The target was VapC, a bacterial ribonuclease of a family known as the toxins of toxin–antitoxin systems. Its site comprised one face of a helix, the loop after it, and a short strand with its flanking loops.

Target sequence: MIVLDTHAWVWWATSSPRLSKNAAKAIHAARGVYVSAISCWEVAMLVAKGRLIFDRDVERWLELALKLPGIELVPLSLRIAVRSASLEEGFLGDPADCIIVATALEYGWVIVSKDQRIRSYPHVRAIW

Starting minibinder, 64 residues: NNNHNRKRYLYEAFLRKGPKGEVEVYPSDPDGYDTVKEVLDAVKALAKREGKSIAAIMVEEVWQ

In silico complex, binder last:
């Protein structure tokens, strides 16, 4: 079971070579591939800020990306929300990263992420 | 230093030939662009020259 960070999900959905070979292997081999609901918000915010541009409306893009084989949406539960605000040892990621890390900790999942702040956080396992 | 700290935009264009083609990544000119609109116009022109469609554009804000 794995959870993708937002960039890893976008790279998977667009078949990008930016996705590492290790990350791609992990996604192909996983029995469940999860995406946090916060990643939907993050994609929408990046599009709104002009940092990410697609060939279609962002809501339609997100619908299609969530229908990819093996992808499942994880809601922002009460437990995850609270946990994300109290991550041990001062996790330096932004709020979306905190929620993704808390999701992984709650379920014992591995995070697929290139982000060095996630990869260097000792309490979570990351693949890149 | 202070006099050349201007906000610029760089891009990576994710272009695909046909619906099943491999995605290729095209980086922007390292000098960048003044606006996101200029980035979009540049990527559209690139896609036309390459005979490919735009799957995505990732835009980075940098200071030069």
């Amino acid at each position: 079971m794995i959870v993708l960070d937002t960039h890893a999900w976008v790279w998977w959905a667009t078949s990008s070579p930016r996705l590492s070979k290790n990350a791609a292997k992990a996604i192909h081999a996983a029995r469940g591939v999860y995406v946090s609901a916060i990643s939907c918000w993050e994609v929408a915010m990046l599009v709104a800020k002009g940092r990410l541009i697609f060939d279609r409306d962002v809501e339609r893009w997100l619908e299609l990306a969530l229908k990819l084989p093996g992808i499942e949406l994880v809601p922002l539960s009460l437990r995850i929300a609270v946990r994300s605000a109290s991550l041990e040892e001062g996790f330096l990621g932004d709020p979306a990263d905190c929620i993704i890390v808390a999701t992984a900790l709650e379920y014992g999942w591995v995070i697929v992420s290139k982000d060095q702040r996630i990869r260097s956080y000792p309490h979570v396992r990351a693949i890149w | 230093n202070n006099n050349h700290n201007r906000k610029r935009y760089l891009y990576e264009a994710f272009l695909r030939k046909g619906p099943k083609g491999e995605v290729e990544v095209y980086p922007s000119d390292p000098d960048g662009y003044d606006t996101v609109k200029e980035v979009l116009d540049a990527v559209k022109a690139l896609a036309k020259r390459e005979g490919k469609s735009i799957a995505a554009i990732m835009v980075e804000e940098v200071w030069q």

All structures and effects on binding described here were computed, not measured.

In the starting model, the binder's third strand paired with the target through backbone hydrogen bonds, from binder Ile57 to target Ile53 and from binder Val59 to target Arg51. Along that strand, Ala56 lay against target Phe54, Met58 against target Trp11, and Glu61 formed a salt bridge with target Arg51. From the binder's first strand, Phe14 touched target Trp11 and Ser16, and Glu12 paired with target Arg18. Binder Val25 met target Pro17.

The first variant, M58E, replaced the methionine resting on target Trp11. The modelled interaction became much stronger, and this variant became the running best. Glu58 formed a hydrogen bond to Trp11, while binder Val23 gained contact with target Ser16. Tryptophan is largely hydrophobic, but its ring NH is a donor, and a carboxylate probably satisfied it better than methionine could.

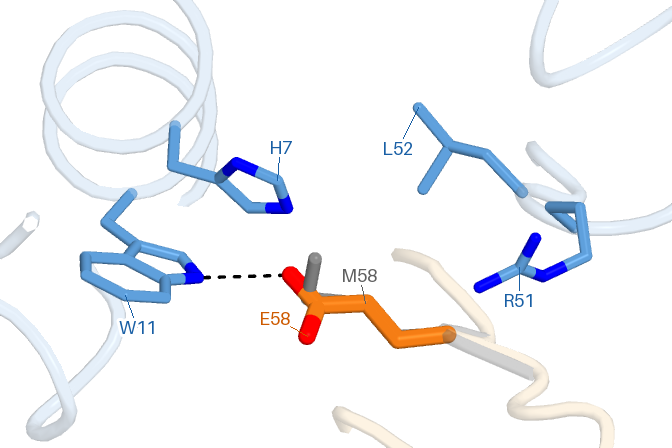
M58E beside target His7, Trp11, Arg51 and Leu52, with the old side chain in gray, the new one in orange and target residues in blue. Here and below, any dashes link polar atoms that lie close in one sampled model; the text counts only contacts that most of the models share.

V25L lengthened a second-strand residue that now touched target Pro17 and Arg18. This strengthened the modelled interaction, and the substitution was carried forward with M58E. Leu25 kept the same partners, and binder Val23 lost its contact with target Ser16. The extra carbon may have given a closer fit against the proline ring and the aliphatic part of the arginine.

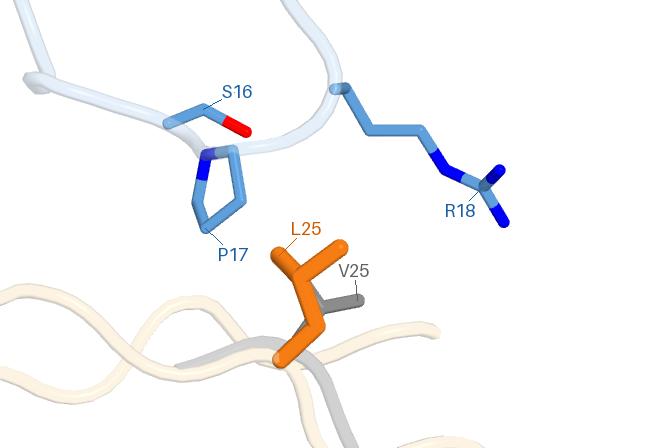
V25L with target Ser16, Pro17 and Arg18.

A56I enlarged the third-strand alanine lying against target Phe54. The modelled interaction got weaker, so alanine stayed. Ile56 reached target Thr14 and Leu52 as well as Phe54, but binder Phe14 shifted from target Trp11 toward Pro17 and Arg18, and binder Leu25 left Pro17. The added bulk seemed to buy local contact at the expense of packing elsewhere.

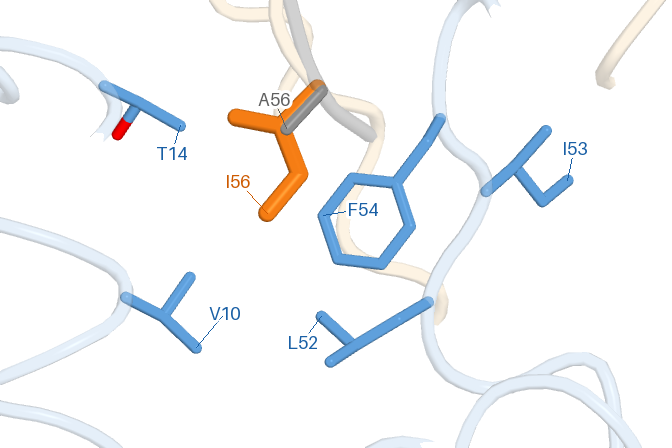
A56I among target Val10, Thr14, Leu52, Ile53 and Phe54.

E58M restored methionine in place of the glutamate bonded to target Trp11, this time with Leu25 present in the binder. The modelled interaction was far weaker than in the running best. The variant could not be placed reliably on the target, so its contacts were unknown, but the result was consistent with an important role for that hydrogen bond.

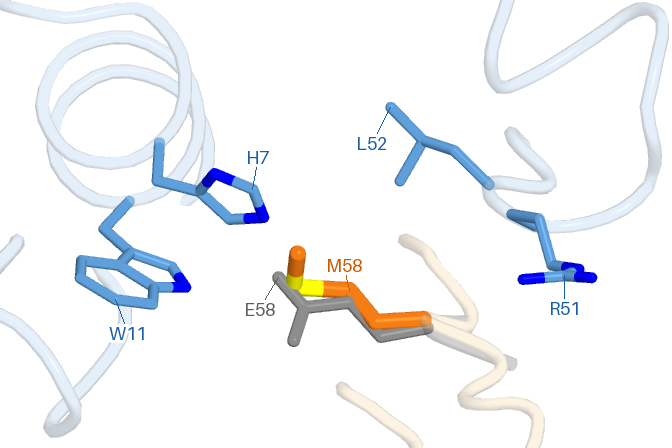
E58M with target His7, Trp11, Arg51 and Leu52.

A55H changed a third-strand alanine that only grazed target Thr14, Phe54 and Asp55. A large weakening of the modelled interaction followed. His55 lay against Thr14 and hydrogen-bonded to its backbone, yet binder Phe14 lost target Trp11 and binder Val23 lost target Pro17. Making room for the polar ring probably disturbed the binder's seating more than the new bond could repay.

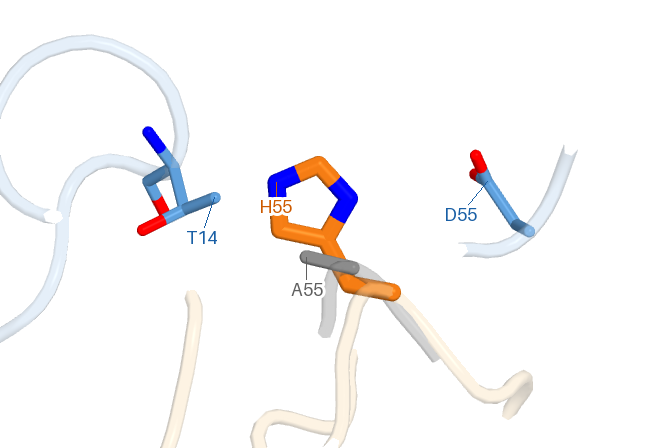
A55H near target Thr14 and Asp55.

L25F put an aromatic ring where leucine touched target Pro17 and Arg18. The modelled interaction weakened sharply. Phe25 retained only Pro17, and the contacts of binder Phe14 with target Trp11 and binder Val23 with target Pro17 disappeared. A rigid, flat ring apparently fitted this loop less well than leucine's branched end.

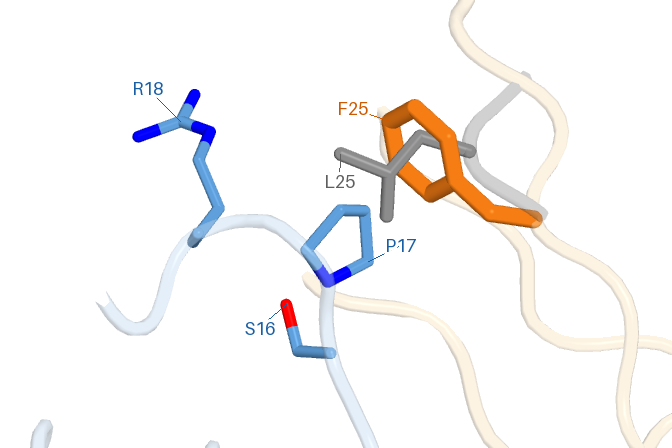
L25F beside target Ser16, Pro17 and Arg18.

V59Q altered the third-strand valine that lay against target Arg51 and bonded to it through the backbone. The result was a much weaker modelled interaction. Gln59 preserved those contacts and added packing and a hydrogen bond to the backbone of target Gly50. Binder Leu40 gained target Ile53, while binder Val23 lost target Pro17. These contacts did not readily explain the loss, though valine's greater preference for strands may have mattered.

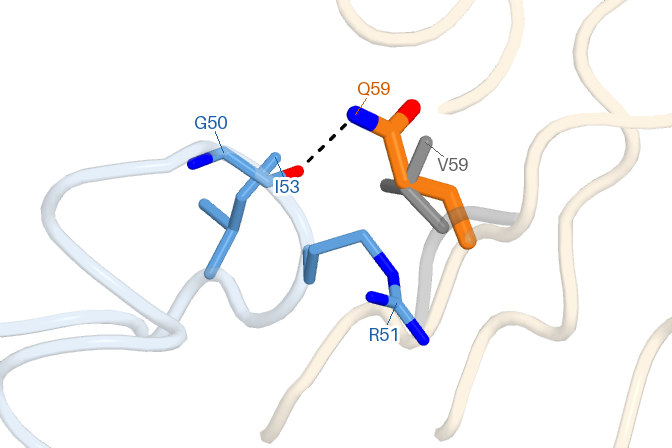
V59Q with target Gly50, Arg51 and Ile53.

I54P replaced a third-strand isoleucine in marginal contact with target Asp55. The modelled interaction became far weaker. Pro54 was just as peripheral, and no contacts changed, which suggested a backbone effect. Proline lacks an amide hydrogen and restricts backbone angles, so it may have strained the strand that paired with the target.

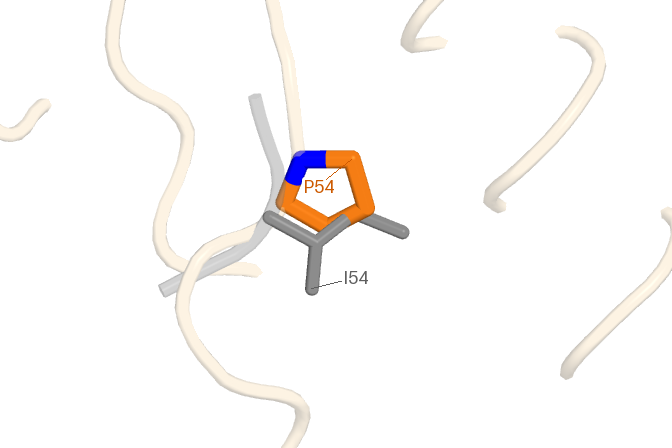
I54P, with no target residue near enough to be drawn.

L25T exchanged the leucine on target Pro17 and Arg18 for a shorter, hydroxyl-bearing residue. This greatly weakened the modelled interaction. Thr25 touched Pro17 but not Arg18, and binder Val23 came away from target Pro17. Since similarly sized valine had reached both partners, polarity probably contributed along with length.

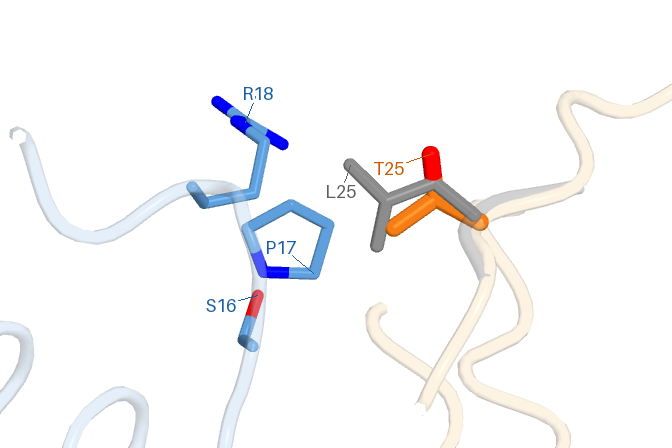
L25T next to target Ser16, Pro17 and Arg18.

L25N placed an amide at the same position, where leucine spanned target Pro17 and Arg18. The modelled interaction came out much weaker. Asn25 kept only Pro17, binder Phe14 traded target Trp11 for Pro17, and binder Val23 lost that proline. Asparagine roughly resembles leucine in outline, so the result suggested that this patch favored a hydrocarbon surface.

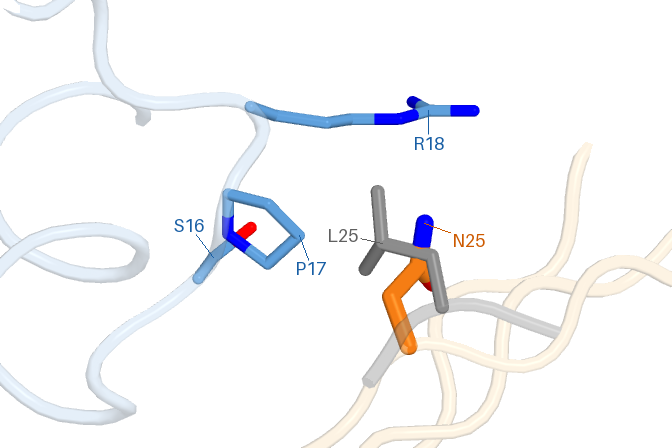
L25N with target Ser16, Pro17 and Arg18.

L25Y substituted tyrosine for that leucine against target Pro17 and Arg18. Relative to the running best, the modelled interaction was far weaker. Tyr25 touched Pro17 alone, binder Phe14 lost target Trp11, and binder Val23 lost target Ser15 and Pro17. Binder Glu12 settled against target Arg18, and binder Arg16 gained a salt bridge to target Asp55 but also approached the like charge of target Arg56. Such scattered changes suggested that the ring had shifted the whole binder.

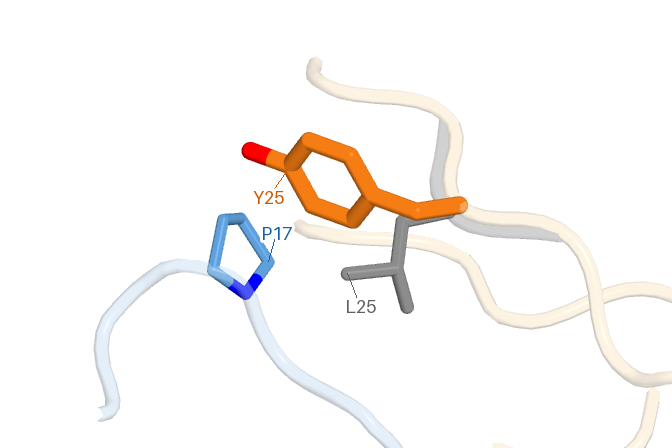
L25Y near target Pro17, with the old binder superimposed on the new pose.

I57W changed the third-strand isoleucine that met target Ile53 through both packing and backbone pairing. The modelled interaction weakened severely. No dependable binding geometry emerged, leaving only the inference that an indole was too bulky where the strands ran side by side.

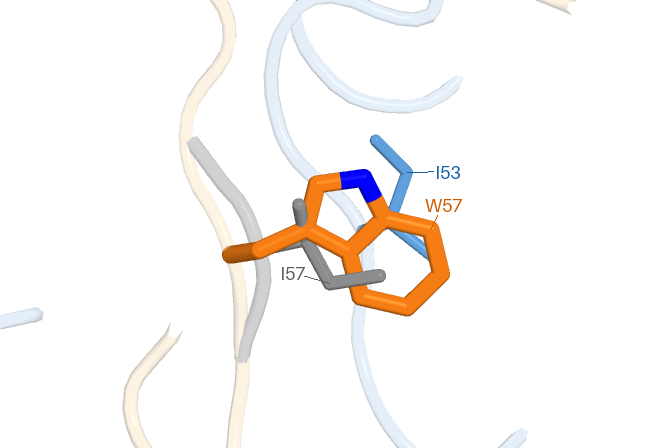
I57W beside target Ile53.

V59D introduced a negative charge at the valine paired with target Arg51. Here the modelled interaction got much weaker, and the binder's placement was too uncertain to assign contacts. A nearby arginine did not ensure a useful salt bridge. As with glutamine, losing a strand-favoring hydrophobic residue was a plausible cause.

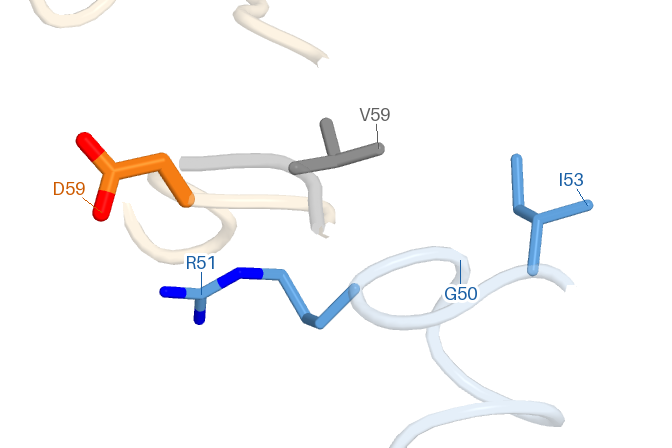
V59D superimposed on the earlier design's pose, with target Gly50, Arg51 and Ile53.

E12D shortened the first-strand glutamate that formed a salt bridge with target Arg18. It made the modelled interaction far weaker. Asp12 kept the bridge and binder Leu40 gained target Ile53, but binder Phe14 lost target Trp11, and binder Val23 lost target Ser15 and Pro17. Holding the charge pair with a shorter side chain may have pulled the binder out of position.

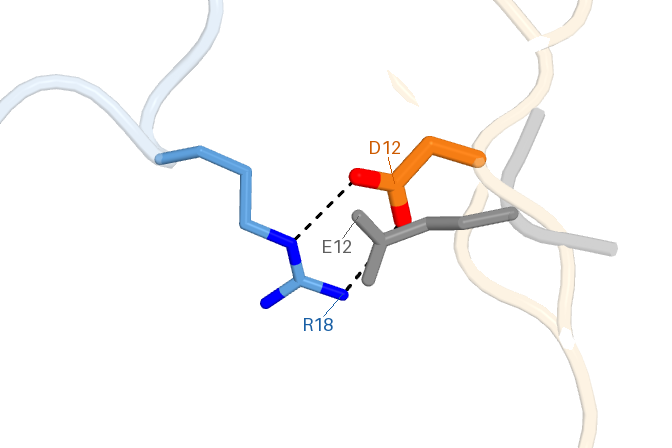
E12D with target Arg18.

V23I added a carbon to the binder loop residue touching target Ser15 and Pro17. The modelled interaction lost a great deal of strength. Ile23 kept Pro17 but lost Ser15, with no changes elsewhere. The target loop seemed to leave little spare room, although the penalty was large for so small a change in contacts.

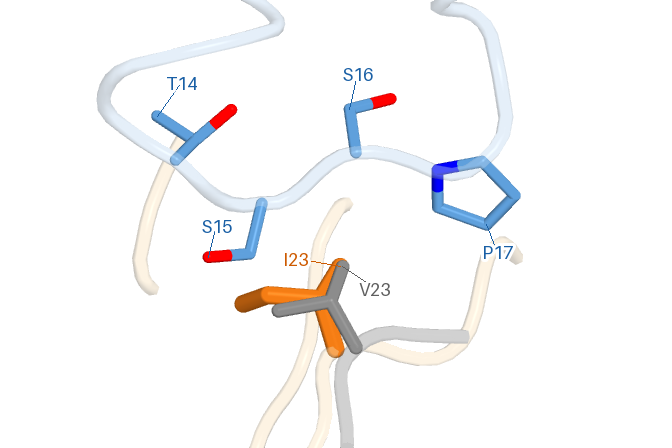
V23I alongside target Thr14, Ser15, Ser16 and Pro17.

I57F put phenylalanine in place of the isoleucine paired with target Ile53. A much weaker modelled interaction resulted. Phe57 maintained both the packing and the backbone bond, and binder Glu58 even gained a hydrogen bond to target His7. The contacts did not account for the outcome, but together with the tryptophan variant it suggested a preference for a branched aliphatic side chain.

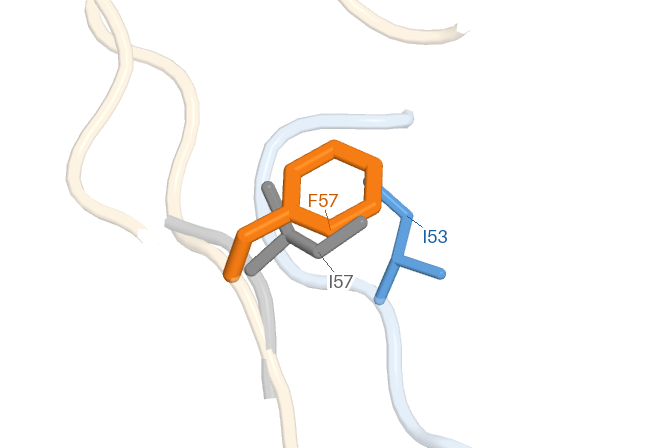
I57F next to target Ile53.

A55V placed a small branched residue at the alanine that skimmed target Thr14, Phe54 and Asp55. The modelled interaction grew stronger, and A55V joined M58E+V25L in the running best. Val55 rested against Thr14 without the losses elsewhere seen with histidine. It was probably just large enough to meet the threonine's methyl group, and also well suited to a strand.

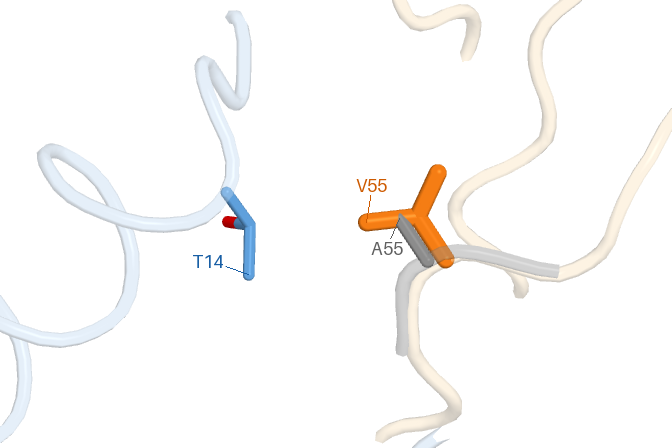
A55V with target Thr14.

V36S changed a valine in the binder's first helix, at the fringe of target Gly50 and Ile53. The modelled interaction was essentially unchanged, and the running best kept valine. Ser36 only brushed Gly50, suggesting that this position contributed little to the interface.

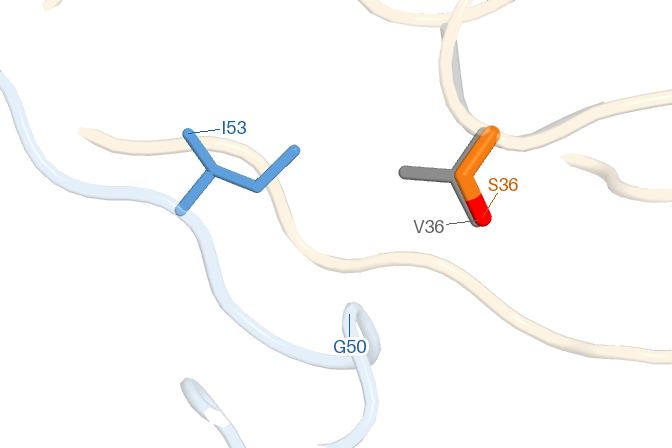
V36S near target Gly50 and Ile53.

E58H replaced the glutamate hydrogen-bonded to target Trp11. This left the modelled interaction much weaker. His58 lay against target Leu52 and made no bond to Trp11. Binder Phe14 moved from target Trp11 toward Pro17 and Arg18, while binder Val23 and Leu25 both lost Pro17. Histidine can accept a hydrogen bond, but it apparently lacked the reach or geometry of glutamate here.

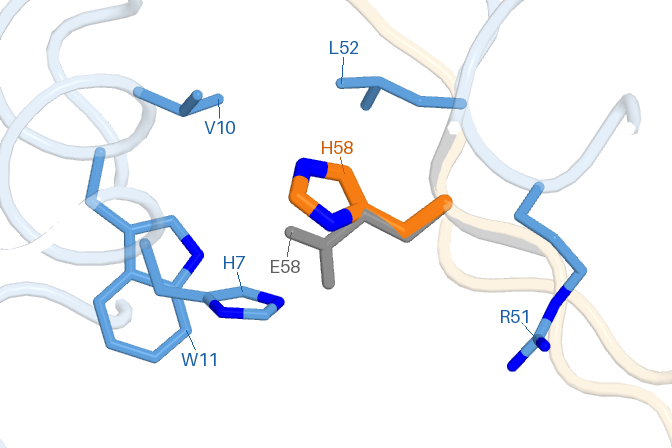
E58H among target His7, Val10, Trp11, Arg51 and Leu52.

The best design overall was V25L+A55V+M58E, with a confidently predicted interface and a far stronger modelled interaction than the start.

Final sequence: NNNHNRKRYLYEAFLRKGPKGEVELYPSDPDGYDTVKEVLDAVKALAKREGKSIVAIEVEEVWQ

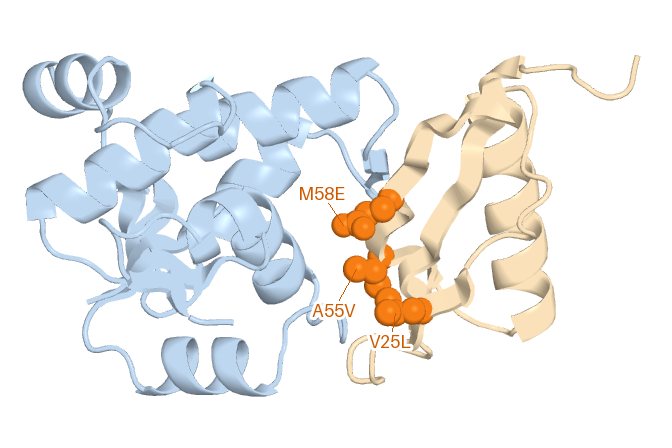
The whole final complex, with the target in pale blue, the binder in pale orange and the side chains of V25L+A55V+M58E as orange spheres.

Taken together, the predictions favored a binder strand paired with the backbone of target Arg51 and Ile53, carrying the branched hydrophobic residues Ile57 and Val59. Between them, binder position 58 was best served by glutamate, accepting a hydrogen bond from target Trp11. Earlier in that strand, the models preferred valine at 55 against target Thr14 and a small alanine at 56 against target Phe54. For the target loop from Ser15 to Arg18, they favored binder Val23, Leu25 and the full reach of Glu12. Binder Phe14 was never substituted, but its contact with target Trp11 vanished in many variants predicted to bind more weakly.

The predictions disfavored aromatic rings at binder positions 25 and 57, polar residues at 25 and 59, histidine at 55 or 58, methionine at 58, extra bulk at 23 or 56, a shorter acid at 12, and proline at 54. Added contacts often failed to help, and the models favored side chains that fitted their own patch while leaving the rest of the interface in place.